User: The target is a PadR N-terminal domain-containing transcription regulator, with this sequence: MMNIEEYMKTEITNKLISTPMKLLLIIGLLYEETQEWPGVSEIYTQINRNTHVWYNWQDFFLQQGLIEIKETKSAVGSTKKIVILTEKGRKIYELLKDCMDRLALIENEK
The starting minibinder is: DDKKKRAILELLKILRKLRAAFRELFREAARRIRRMIRRRRRRRRRRYLFRNMFEFFFRLYRFWDKTEKIVEKKFRK

Backbone model:
Amino acid sequence: MMNIEEYMKTEITNKLISTPMKLLLIIGLLYEETQEWPGVSEIYTQINRNTHVWYNWQDFFLQQGLIEIKETKSAVGSTKKIVILTEKGRKIYELLKDCMDRLALIENEK
Amino acid sequence: DDKKKRAILELLKILRKLRAAFRELFREAARRIRRMIRRRRRRRRRRYLFRNMFEFFFRLYRFWDKTEKIVEKKFRK
Repeated sequence: MMNIEEYMKTEITNKLISTPMKLLLIIGLLYEETQEWPGVSEIYTQINRNTHVWYNWQDFFLQQGLIEIKETKSAVGSTKKIVILTEKGRKIYELLKDCMDRLALIENEK
Repeated sequence: DDKKKRAILELLKILRKLRAAFRELFREAARRIRRMIRRRRRRRRRRYLFRNMFEFFFRLYRFWDKTEKIVEKKFRK
């Protein structure tokens, strides 16, 4: 099972997966690795800190009920935005992840 | 070889489920954006949502199309 660093380096992710699908994968993979929903800054790390990419898609994901955003206080006291996949968003994430896992098996066997 | 064929068959099943789920999302997205137009929401925000709806589903269609072609070629061999 690949971790998020391995997923983001694969040829499948870079050639077949579009930006919005990649964003949904990032959110779910970060949750599975840490058992906590990611902050927006952690998502930025996975997209080379291109904040415009996230803000272009944030409203769409919210409007379609794929994510929720909650504000919370960090241990330092600053405000942090947490991105949460809804049940609908999780369903899409799981299907995409299953697709990528199966594609990786096929690609590795040539 | 049998492991690869099983993975291909499972991928085809997952692709069909993903297509069905995204078809429902497209229908719902169109209704929500149409509602925003009736409410005279800011034109720039409506344009972004409409463009993103189109791009999201177009990119997903391309993903399905490319993946199915890869699978068909490898399955027949």

Where do they meet?

Advisor: The binder uses two helices. The first runs along target residues from I92 to I106 and reaches Q63 and Q64. The second covers target L16 to L24 and the aromatic pair W57 and F60. All structures and binding effects here come from computation, not measurement. Each round is compared with the reference, the best design so far.

User: Categorise K3Y/L25M: affinity-enhancing, affinity-reducing, or affinity-neutral.

Advisor: Affinity-neutral, by prediction. Near the start of the first helix, tyrosine rests against target E109, which the lysine only grazed. Further along, methionine keeps leucine's contacts with target L66, K88 and I92, plausibly because it is similarly sized and nonpolar. The starting design remains the reference.

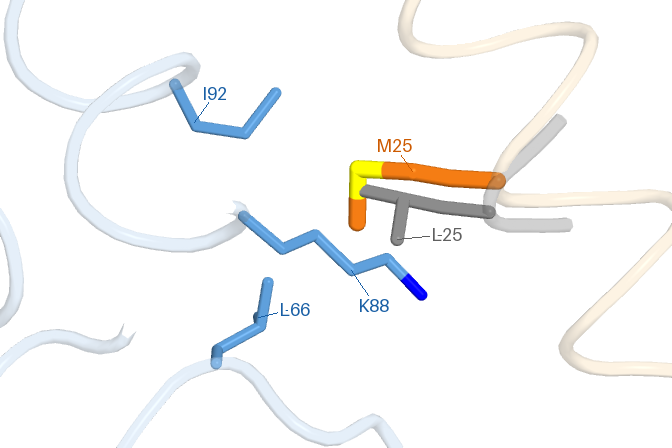
Close-up of L25M with target L66, K88 and I92, with the old side chain gray, the new one orange and target residues blue. Here and below, any dashes link polar atoms that lie close in one sampled model; the text goes by what most predictions agree on, which may be fewer bonds.

User: Quick sanity check on K17R: gain, loss, or wash?

Advisor: A predicted wash. Both residues are long and positive, and both lie against target L95 from the first helix, so the chemistry hardly changes. Binder I70 picks up target L103, but the reference stands.

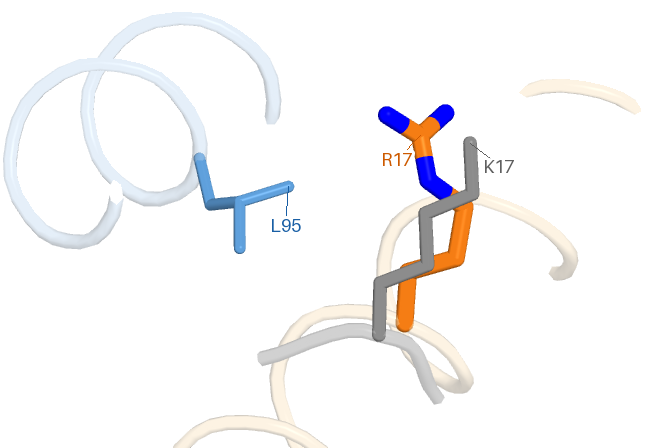
Close-up of K17R with target L95.

User: Assuming the I14M variant were built, would it beat the reference at binding the target?

Advisor: Probably not; it is predicted to fall short. Binder I14 nestles among target L95, D98, C99 and R102. With methionine the complex cannot be placed reliably, so there are no new contacts to interpret. A longer, unbranched chain may suit this space less well.

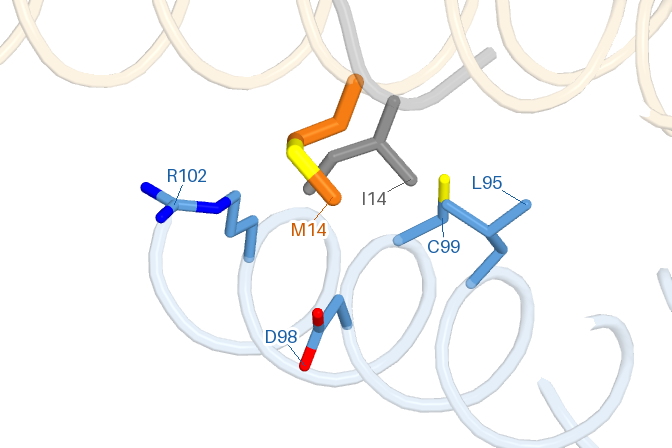
Close-up of I14M with target L95, D98, C99 and R102.

User: Suppose A7W were introduced into the binder. What would happen to its binding?

Advisor: It is predicted to weaken. This first-helix alanine only brushes target I106, and tryptophan leaves the binding arrangement uncertain. There may be too little room for so large a ring. The mutation is dropped.

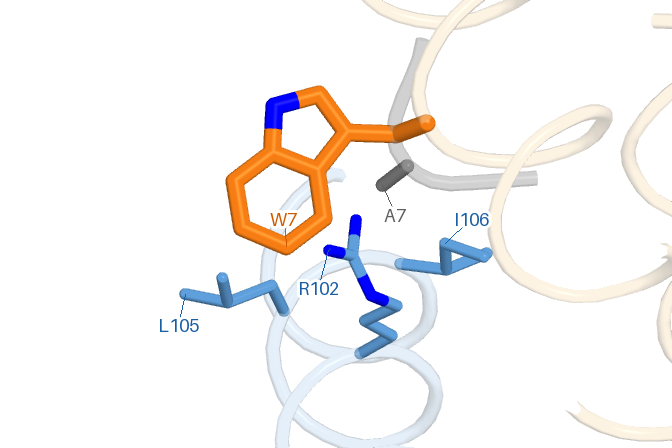
Close-up of A7W with target R102, L105 and I106.

User: How would you categorise L18F?

Advisor: Affinity-enhancing in the prediction, by a large margin. In the middle of the first helix, leucine touches target L95 and L96; phenylalanine keeps both and reaches C99. Binder A7 also meets target L105 and binder F63 meets target L96, while binder L15 and F22 lose their contacts. The ring probably fills this nonpolar stretch better and shifts how the helices settle. L18F becomes the reference.

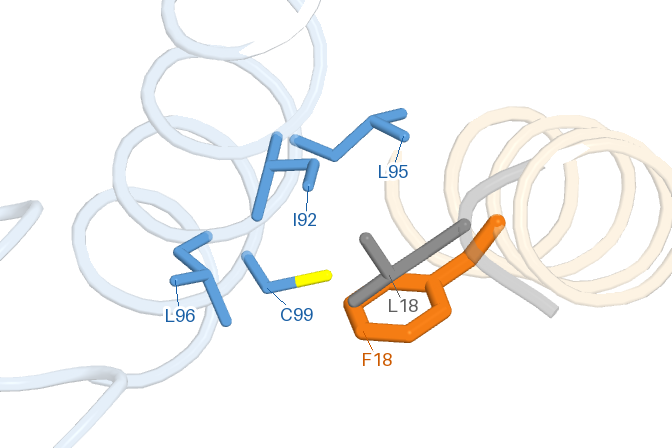
Close-up of L18F with target I92, L95, L96 and C99.

User: Is L60I a gain, a loss, or a wash?

Advisor: A predicted loss. Either residue touches target M21 from the second helix, but with isoleucine, binder F18 loses target L96 and binder A7 loses target L105. Branching closer to the backbone may disturb the surrounding fit. L60 stays.

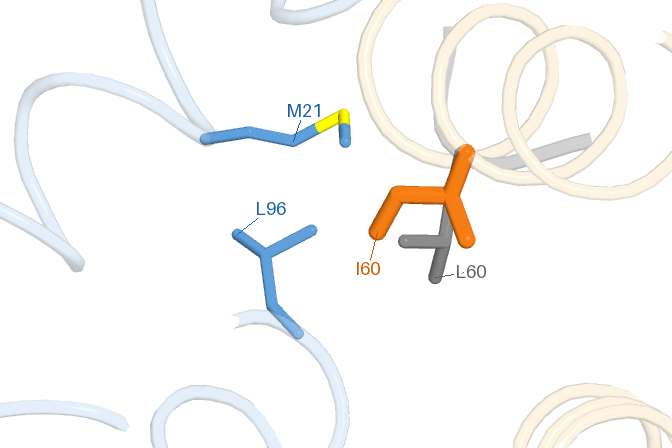
Close-up of L60I with target M21 and L96.

User: If L25A were built, would it outdo the reference?

Advisor: Most likely, yes, going by the prediction. Leucine's contacts with target K88 and I92 disappear, and alanine makes no lasting replacement. Elsewhere, binder A7 gains target R102, binder I14 gains target L95, and binder A29 forms a backbone hydrogen bond to target Q64, though binder F18 slips off target L95 and L96. Since methionine made little difference earlier, removing bulk may be what lets the helix settle. The reference is now L18F/L25A.

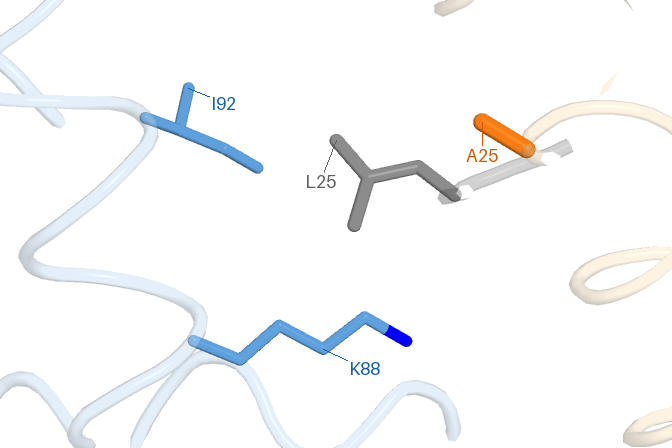
Close-up of L25A with target K88 and I92.

User: What would I33H/L49S do to binding?

Advisor: It is predicted to weaken sharply. Position 33 only skims target Q63 and Q64 with either residue. On the second helix, L49 lies across target D59, F60 and Q63, and small, polar serine keeps no lasting hold on them. Binder R32 also stops leaning on target Q63. Uncovering the F60 ring is the likelier cause, though the mutations are not separated. Neither is kept.

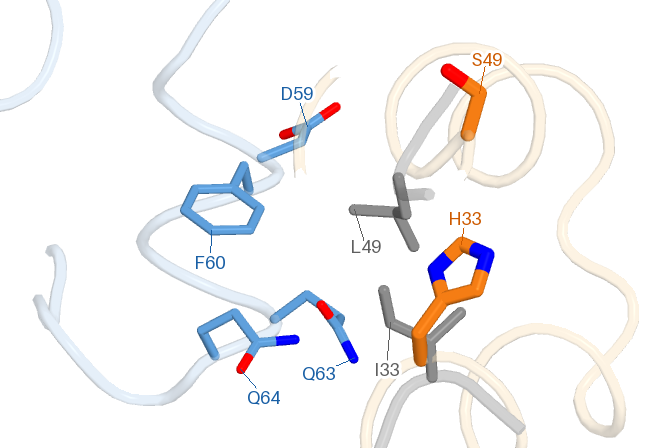
Close-up of L49S and I33H with target D59, F60, Q63 and Q64.

User: Categorise N52R/I70Y.

Advisor: Computed to be affinity-neutral. Both sit on the second helix. Arginine preserves asparagine's hydrogen bond to the target N56 backbone and its contacts with W57 and F60. Tyrosine keeps target L103, gives up L16 and hydrogen-bonds to E107. Binder Y48 gains a bond to the target N56 backbone, while binder K66 loses one to the target K15 backbone. These trades seem to cancel, and the reference holds.

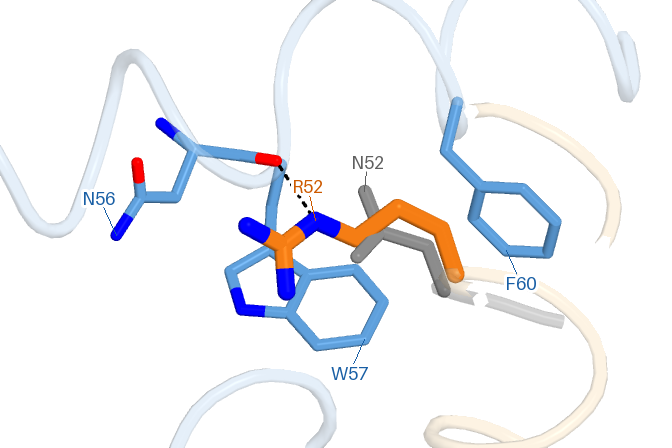
Close-up of N52R with target N56, W57 and F60.

User: Quick check on M53A: gain, loss, or wash?

Advisor: A large predicted loss. Alanine still touches target F60 from the second helix, but a methyl group can cover much less of an aromatic ring than methionine can, which probably leaves a gap. Binder R59 also loses target P20. M53 stays.

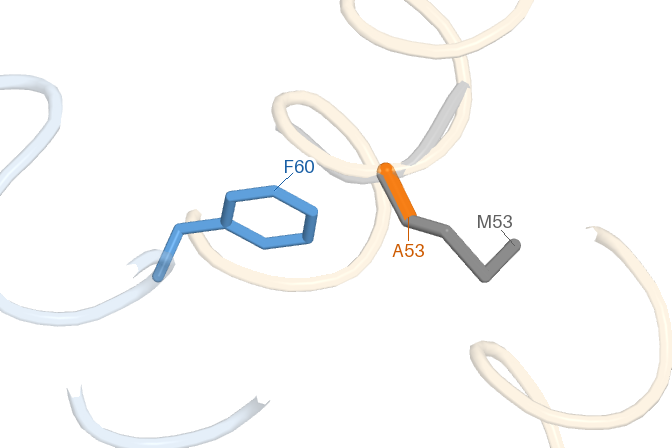
Close-up of M53A with target F60.

User: Assuming L11N/L49F were built, would it beat the reference?

Advisor: Probably not; it is predicted to fall far short, with no dependable arrangement of the complex. Binder L11 normally sits among target C99, R102 and L103, and binder L49 against target D59, F60 and Q63. Asparagine may be too polar for the first spot, or phenylalanine too bulky for the second; this pair cannot tell us which.

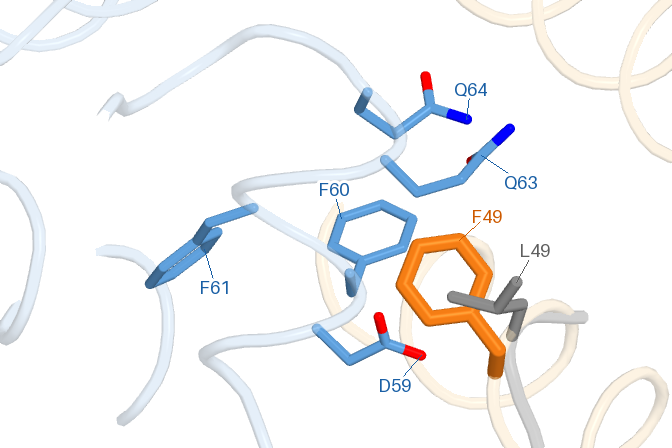
Close-up of L49F with target D59, F60, F61, Q63 and Q64, with the variant overlaid on the earlier design's pose.

User: Suppose I14V/I33L were introduced. What then?

Advisor: Binding is predicted to weaken. Isoleucine at 14 presses against target L95 and C99, whereas the shorter valine hardly reaches them. Leucine at 33 makes firmer contact with target Q63, but the pair still loses ground. Alongside I14M, this suggests that position 14 favors isoleucine's size and shape, although I33L may contribute. The reference is unchanged.

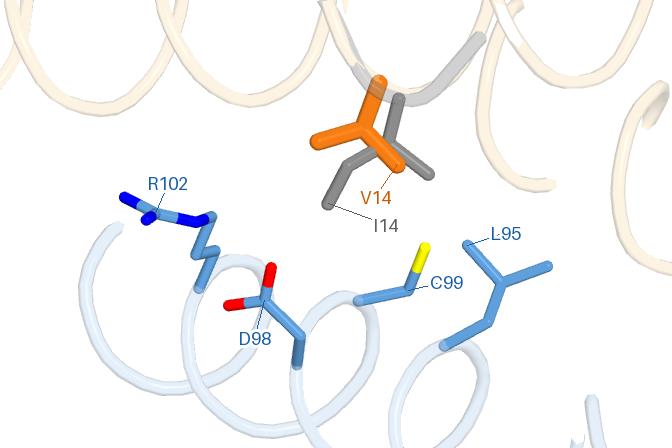
Close-up of I14V with target L95, D98, C99 and R102.

User: Which category does R59D fall into?

Advisor: Affinity-neutral, as modelled. Arginine on the second helix lies against target S18 and P20. Aspartate hydrogen-bonds to S18 and touches M21 in place of P20. A tolerated charge reversal suggests that this spot has little charge preference. The reference keeps R59.

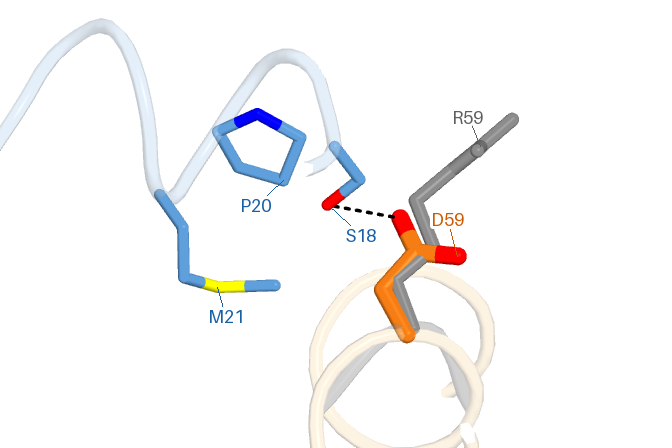
Close-up of R59D with target S18, P20 and M21.

User: And Y48H/K74A: gain, loss, or wash?

Advisor: A predicted gain. On the second helix, Y48 has no lasting target contact, while histidine hydrogen-bonds to the target N56 backbone. Near the end of that helix, alanine largely gives up lysine's contact with target I106, and binder K4 now meets that residue. Either change could help, and neither is tested alone. Both join the reference.

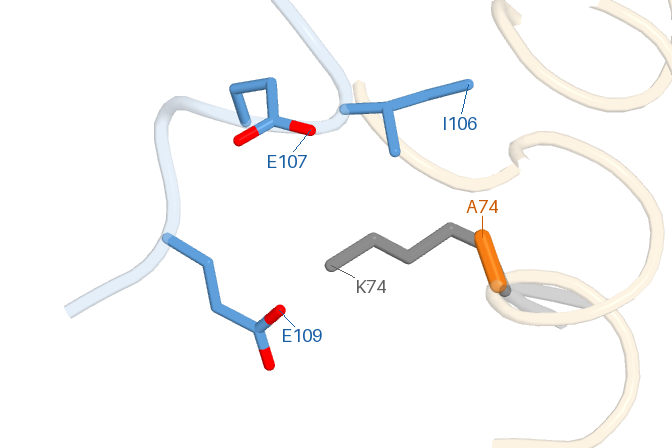
Close-up of K74A with target I106, E107 and E109.

User: Would an A29G variant bind better than the reference?

Advisor: Probably not; it is expected to fall short. The backbone hydrogen bond to target Q64 survives, but nearby binder R32 stops leaning on target Q63 and comes close to target K88, another positive charge. Glycine's flexibility may loosen this part of the first helix. A29 stays.

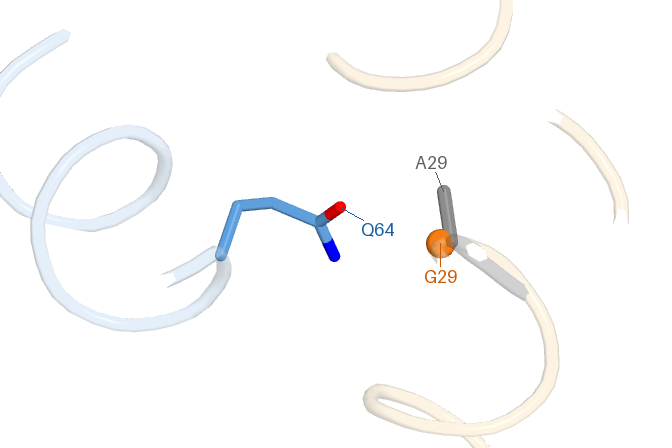
Close-up of A29G with target Q64.

User: Suppose L11D were introduced. What would happen to binding?

Advisor: It is predicted to weaken greatly. Aspartate forms a salt bridge with target R102 but gives up leucine's nonpolar contacts with C99 and L103. Binder K4 and A7 lose contacts too, and the second helix finds new partners, suggesting a shifted pose. The salt bridge apparently cannot repay the lost packing, which also fits the result with L11N/L49F. The mutation is dropped.

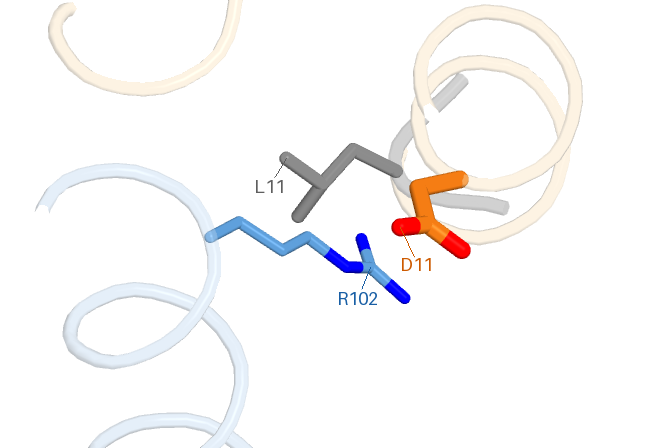
Close-up of L11D with target R102, with the old binder overlaid on the new pose.

User: Which design comes out best overall?

Advisor: L18F/L25A/Y48H/K74A, predicted to bind far better than the start, with a confidently modelled interface. Its sequence is: DDKKKRAILELLKILRKFRAAFREAFREAARRIRRMIRRRRRRRRRRHLFRNMFEFFFRLYRFWDKTEKIVEKAFRK

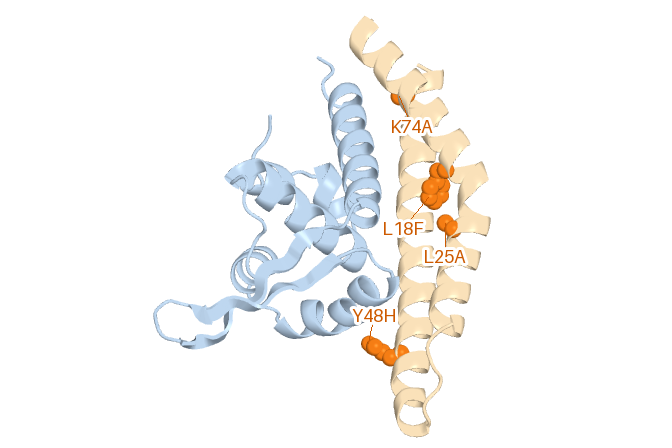
The whole final complex, with the target pale blue, the binder pale orange and side chains that differ from the start as orange spheres.

User: So what does this target want from a binder?

Advisor: The predictions favor well-fitted nonpolar side chains on both helices. On the first, that means L11 against target C99 and L103, and I14 against target L95 and C99. Phenylalanine is favored at 18, though it has no steady target contact in the final model, so its benefit may be indirect. Alanine suits 7, 25 and 29.

On the second helix, the predictions favor M53 and probably L49 over target F60, and L60 against target M21. Binder F56 and F63 also make broad contacts, but are never varied. Polar residues serve at the margins, where binder H48 and N52 bond to the target N56 backbone; H48 is supported only together with A74. Positions 17 and 59 tolerate the swaps tried.

The predictions argue against polarity at 11, great bulk at 7, glycine at 29, isoleucine at 60, resizing 14, and shrinking the side chains that cover target F60.